Target, large ribosomal subunit protein uL22: MPLRERGEALKNETPHTYALARARYVRMSPRKVRRVVDLIRGKSLEEARAILRYTPHRAARVVAKVLESAAANGINDDRKNMLEDRMYVKAAFVDEGPALKRALPRARGSAHMIKKRTSHITIVVGEKNG

Starting minibinder, 80 residues: SSEIRAAVVDYIRKLIEFFRSHGIPVEDPENRAIIREIAQSYMQDLKELAGDHDNSPEVLAADARFVAEALDRLVAEYQQ

Predicted structure:
Amino acid sequence: MPLRERGEALKNETPHTYALARARYVRMSPRKVRRVVDLIRGKSLEEARAILRYTPHRAARVVAKVLESAAANGINDDRKNMLEDRMYVKAAFVDEGPALKRALPRARGSAHMIKKRTSHITIVVGEKNG
Amino acid sequence: SSEIRAAVVDYIRKLIEFFRSHGIPVEDPENRAIIREIAQSYMQDLKELAGDHDNSPEVLAADARFVAEALDRLVAEYQQ
Repeated sequence: MPLRERGEALKNETPHTYALARARYVRMSPRKVRRVVDLIRGKSLEEARAILRYTPHRAARVVAKVLESAAANGINDDRKNMLEDRMYVKAAFVDEGPALKRALPRARGSAHMIKKRTSHITIVVGEKNG
Repeated sequence: SSEIRAAVVDYIRKLIEFFRSHGIPVEDPENRAIIREIAQSYMQDLKELAGDHDNSPEVLAADARFVAEALDRLVAEYQQ
């Protein structure tokens, strides 16, 4: 797909310009991670970076890694070719990681794998016009 | 498997509720594409957990179609 021409062809054909990244199986409670993620929802990429740099929670480093991965996915994907200075956090959320009772491996005779909480962090970056 | 598919449906429902509760319209094609991509990733996570590594083009297409159909059905339910 022609990179520069995708947005110029038709108004209704403006490509979906988003990128996302996920961190899976983060060993931190969803509630703790949500406090950090909620701070950056809706912010520009630069504001989100600043917020995370100065947020004194352990989760801030993990969330920052996901944010940078999402941005990189948008910048480096030739089909998207998103502009870094137009990026913003379109959506950001935390959920419990997938749990399939039968699918979890039995850990070496331990029955304590039940109820282990992990977090999946999802950050979606969009591109603002201008 | 039917357990994986049921878990994916439950997850899509949670995604729709989250988007709606934050004012992100799930009827928007871009937001539907976002949910679909996230749900497909979640399905792959479940398959990996279950030891199902069958990722032939036919299986991947069937998985993607299942996710898209489930999403369409669930979005329709919320519009009523």

All structures and changes in binding described here are computed predictions, not measurements.

## Mutant 1: E37→D

E37, in the binder's second helix, hydrogen-bonds to target Y18 and lies against Y18 and L20. With E37→D installed, the design is predicted to be an inferior binder, and the starting design remains the running best. Aspartate keeps the hydrogen bond but loses the packing, which suggests that glutamate's extra methylene helps cover these strand residues.

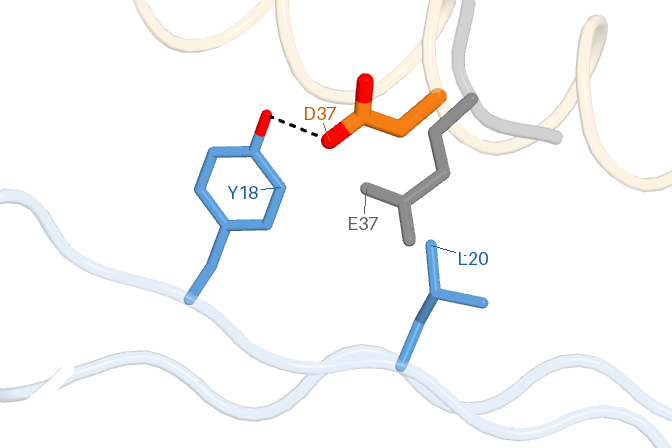
E37→D beside target Y18 and L20, with the old side chain gray, the new one orange and target residues blue. Only one of the repeated predictions is pictured each time, with dashes for its possible hydrogen bonds; some don't hold up in repeat predictions, and the text doesn't count them.

## Mutant 2: L15→F

L15, in the binder's first helix, rests against target F93. In the model, L15→F appears to impair binding, so leucine stays. Phenylalanine touches the same target residue, and the contacts alone do not explain the decline; a rigid ring may fit this space less well.

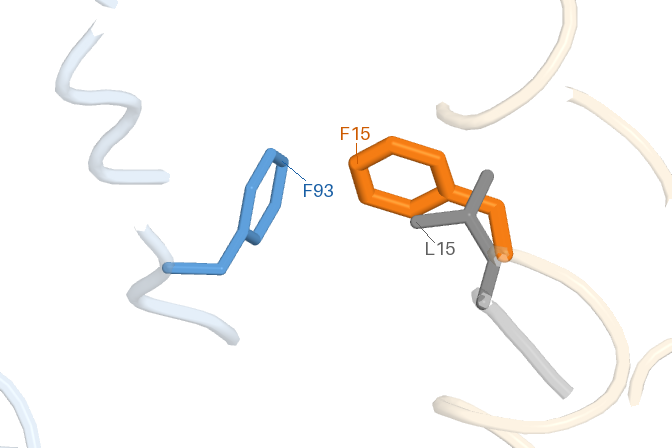
L15→F beside target F93.

## Mutant 3: F18→Q and Y42→R

Binder F18, in the first helix, touches target R41 and F93, while binder Y42, in the second, touches target P98. Together, F18→Q and Y42→R appear beneficial to predicted binding, and this mutant becomes the running best.

The binder shifts on the target. Q18 retains only the F93 contact, and R42 lies against target D95 and hydrogen-bonds to the E96 backbone. Elsewhere, binder F19 reaches target A91, binder E30 gains a hydrogen bond to target T17 but leaves H16, and binder L46 leaves target P98. Arginine plausibly suits the acidic D95–E96 stretch, although this mutant alone cannot separate the two changes.

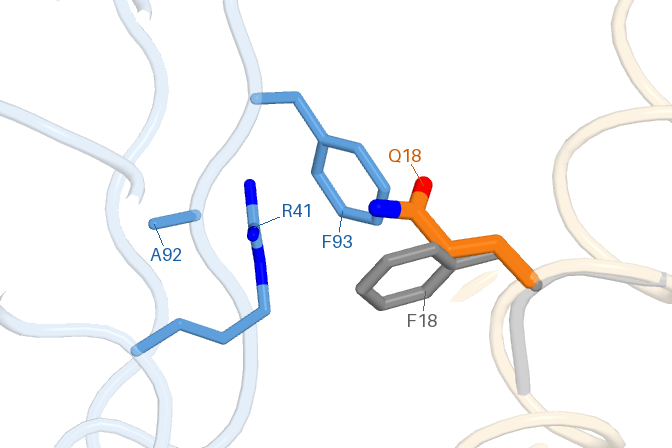
F18→Q with target R41, A92 and F93, the old binder overlaid on the new pose.

## Mutant 4: H22→Q and E37→W

Binder H22, in the first helix, contacts target R41, and binder E37 hydrogen-bonds to target Y18 and touches L20. With H22→Q and E37→W installed, the design is expected to be a roughly equivalent binder, and neither change is kept. Q22 still meets R41 and adds a hydrogen bond to the target's K90 backbone, while W37 gives up the Y18 bond and lies across target L20 and R22. Gains and losses may cancel.

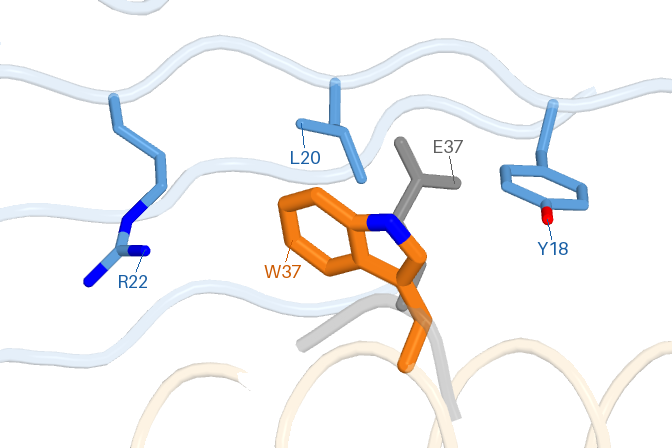
E37→W beside target Y18, L20 and R22.

## Mutant 5: E30→S and I34→V

In the binder's second helix, E30 hydrogen-bonds to target T17, touches T17 and Y18, and forms a salt bridge with K90. Binder I34 sits among target Y18, K90 and V124. E30→S with I34→V appears to impair modelled binding, and the pair is dropped. S30 touches only target H16, and V34 keeps Y18 and V124 but no longer reaches K90. Both shorter side chains thus release K90, a likely cost that cannot be assigned to either alone.

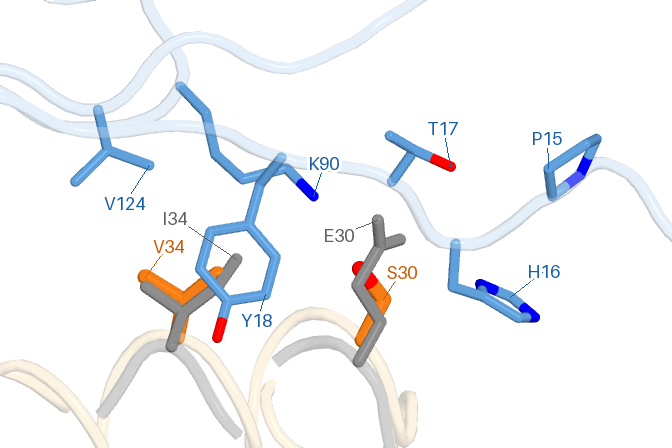
E30→S and I34→V with target P15, H16, T17, Y18, K90 and V124.

## Mutant 6: Q18→F

Binder Q18 touches target F93, and Q18→F restores the starting residue. The change appears highly beneficial to predicted binding and gives the new running best. F18 also contacts F93, while binder F19 draws back from target A91. An aromatic ring probably makes a better nonpolar partner for F93 than an amide does. The design now differs from the start only by Y42→R, which indicates that arginine drove the gain in mutant 3 despite the glutamine.

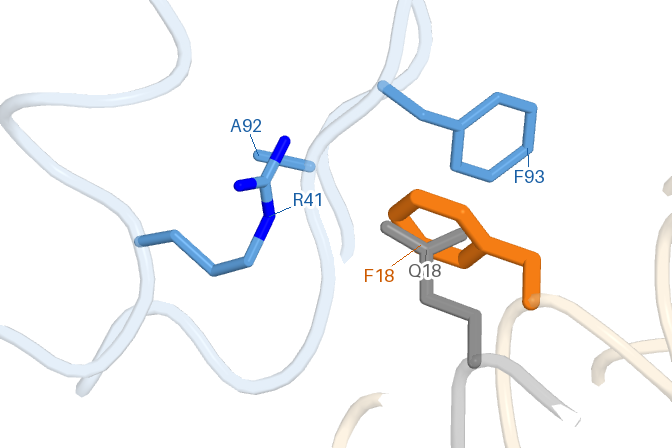
Q18→F beside target R41, A92 and F93.

## Mutant 7: L15→W

Binder L15 lies against target F93, about a helical turn from binder F18. With L15→W installed, the design is predicted to be a far inferior binder, and leucine is retained. Tryptophan reaches target A91 as well as F93, but binder F18, H22 and I38 lose their respective contacts with target F93, R41 and T122. Together with mutant 2, this suggests that large rings here crowd the interface.

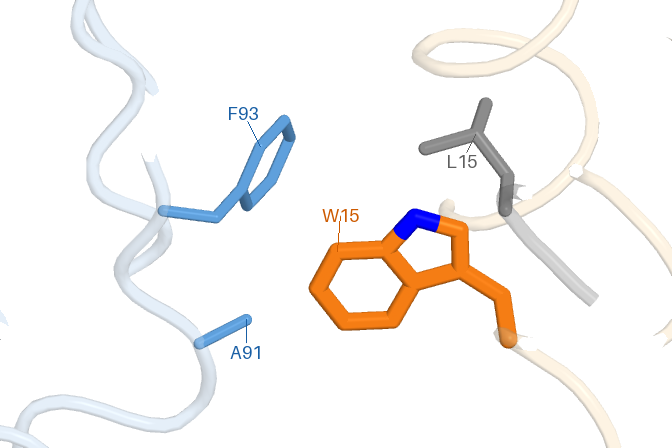
L15→W beside target A91 and F93.

## Mutant 8: F19→V

F19, in the binder's first helix, only grazes target A91. F19→V appears to impair computed binding severely and is not kept. The mutant cannot be placed reliably on the target. So marginal a contact does not explain the loss; the ring may instead support the binder's own helical packing.

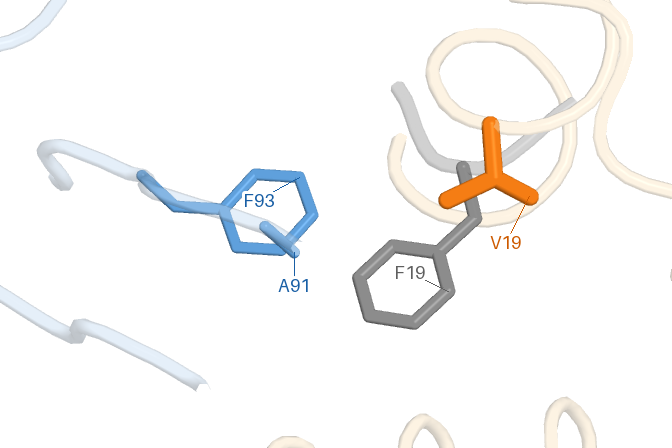
F19→V beside target A91 and F93.

## Mutant 9: Y11→N

Y11, in the binder's first helix, lies against target D95 and hydrogen-bonds to it. Y11→N appears highly detrimental to predicted binding, so tyrosine stays. Asparagine makes no persistent target contact, and a new hydrogen bond from binder S41 to target R22 does not compensate. The amide is probably too short to reach D95.

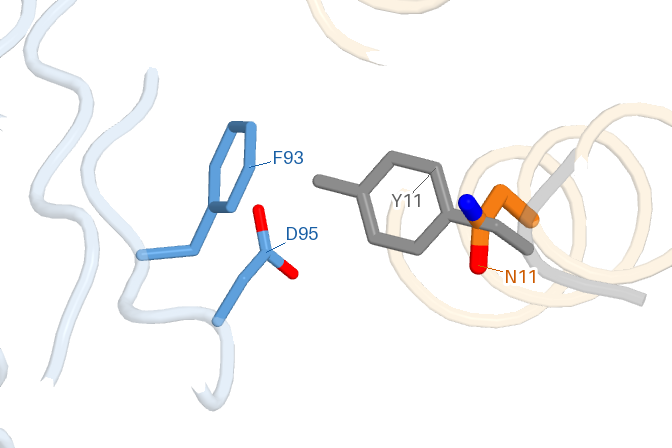
Y11→N beside target F93 and D95.

## Mutant 10: D45→I and E48→L

In the binder's second helix, D45 forms salt bridges with target R22 and R24, and E48 pairs with that same R24. With D45→I and E48→L installed, the design is expected to bind far less well, and the running best stands. No dependable bound arrangement emerges. Nonpolar side chains presumably leave the arginines without charge partners, though each change's share is unknown.

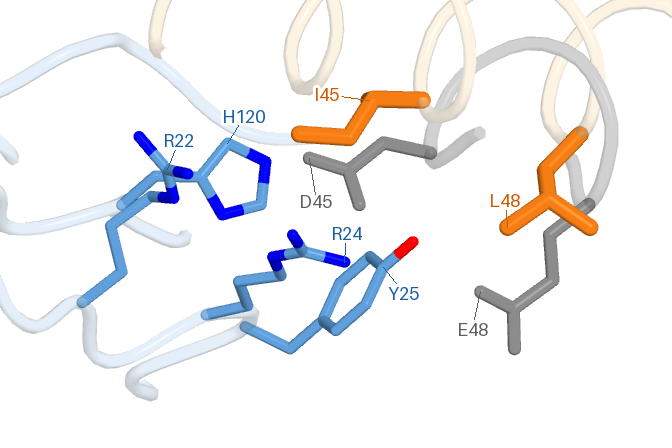
D45→I and E48→L with target R22, R24, Y25 and H120.

## Mutant 11: Y11→D

Y11→D puts a short acid in place of the binder tyrosine that hydrogen-bonds to target D95. The change appears to impair modelled binding greatly and is discarded. Like asparagine, aspartate finds no stable partner on the target. Binder S41 again bonds to target R22, while binder A33 loses contact with target Y18. Lost reach would account for both Y11 mutants, with repulsion from D95 a possible added cost here.

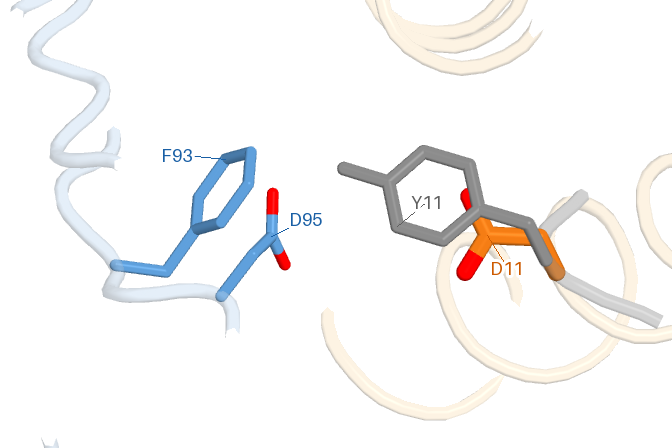
Y11→D beside target F93 and D95.

## Mutant 12: I34→W

Binder I34 nestles among target Y18, K90 and V124. I34→W appears strongly detrimental to predicted binding, and isoleucine remains. The model gives no trustworthy placement from which to read new contacts. Tryptophan is probably too bulky for a site that accommodates a compact, branched side chain.

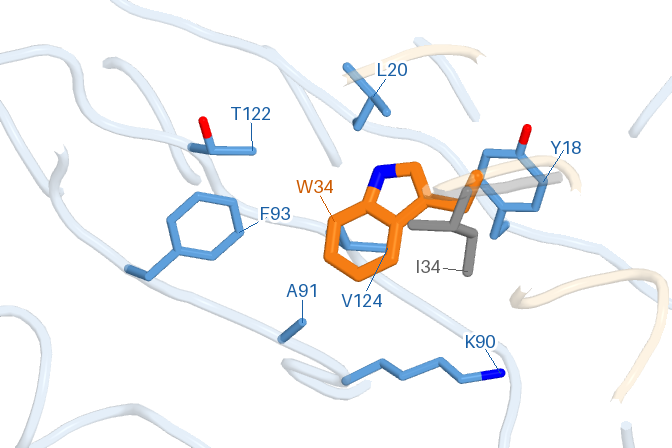
I34→W overlaid on the earlier design's pose, with target Y18, L20, K90, A91, F93, T122 and V124.

## Mutant 13: D45→E

Binder D45 pairs its charge with target R22 and R24. With D45→E installed, the design is predicted to be an inferior binder, so aspartate is kept. Glutamate preserves the salt bridge to R22 but merely touches R24, and binder S41 gains a hydrogen bond to target R22. Charge alone seems insufficient, as the shorter acid is apparently better positioned to engage both arginines.

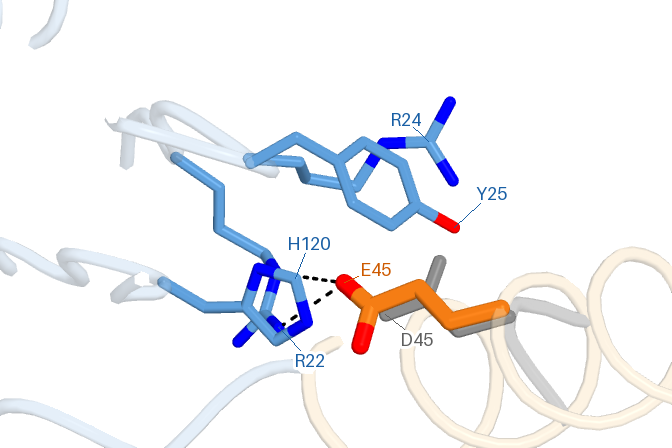
D45→E beside target R22, R24, Y25 and H120.

## Mutant 14: H22→R and L49→F

Binder H22 touches target R41, and binder L49, in the second helix, touches target P98. H22→R with L49→F appears to impair computed binding, and neither is carried forward. The new arginine still contacts R41, bringing like charges close together. F49 keeps the P98 contact, and binder R42 regains a hydrogen bond to the target's E96 backbone. Repulsion is a plausible cause, but an effect of F49 cannot be excluded.

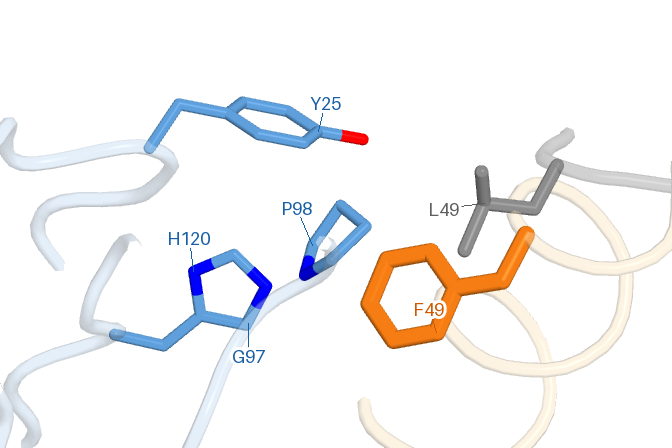
L49→F beside target Y25, G97, P98 and H120.

## Mutant 15: R42→N

In the running best, binder R42 only brushes target E96 and H120. R42→N appears detrimental to predicted binding, so arginine stays. Asparagine holds no consistent contact with the target. The faint contacts lost explain little, but a long, positive side chain near target D95 and E96 may supply an attraction that neither asparagine nor tyrosine offers.

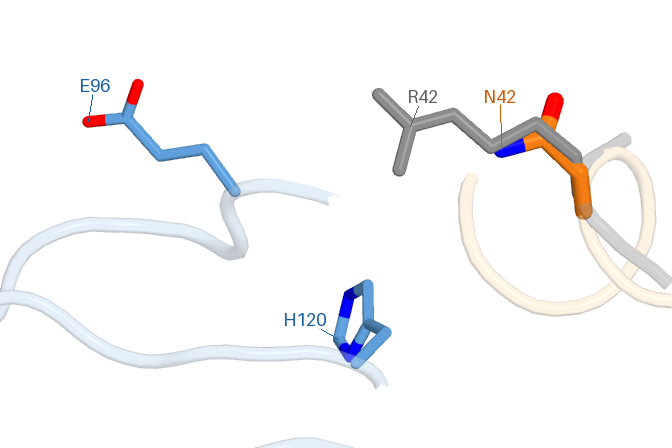
R42→N beside target E96 and H120.

## Mutant 16: I24→L

I24, in the loop between the binder's first and second helices, makes only glancing contact with target K90 and A91. With I24→L installed, the design is predicted to be a superior binder and becomes the running best. Leucine settles against K90. Branching farther from the backbone probably lets it meet the nonpolar stem of the lysine more fully.

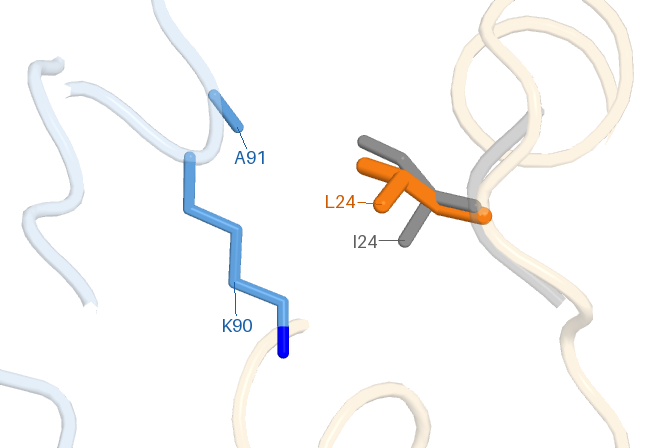
I24→L beside target K90 and A91.

## Final design

Mutant 16 is the best design overall. It carries Y42→R and I24→L, is predicted to bind far better than the start, and has a confidently modelled interface.

Final sequence: SSEIRAAVVDYIRKLIEFFRSHGLPVEDPENRAIIREIAQSRMQDLKELAGDHDNSPEVLAADARFVAEALDRLVAEYQQ

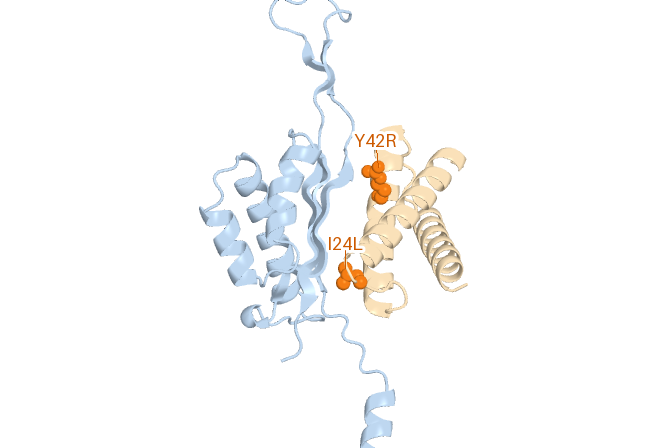
The whole final complex, with the target pale blue, the binder pale orange and side chains that differ from the start as orange spheres.

## What the target wants from a binder

The predictions favor closely fitted nonpolar side chains over the target's strands. Binder L15, F18 and I38 gather around target F93, binder I34 fits among target Y18, K90 and V124, and a leucine at binder position 24 adds packing against K90. Binder F19 is preferred to valine despite little direct contact.

Around this center, the predictions favor polar residues of matching charge and length. Binder Y11 reaches target D95, and binder R42 sits near the acidic D95–E96 stretch. Among the binder's acids, E37 engages target Y18 and L20, and D45 bridges target R22 and R24. Binder E30 and E48 pair with target K90 and R24 respectively, although neither is tested alone.

The changes to avoid, by these predictions, are large rings at binder positions 15 and 34, glutamine at 18, short side chains at 11, 37 and 42, a longer acid at 45, and joint removal of the acids at 45 and 48. Less certainly, a positive charge facing target R41 is also disfavored.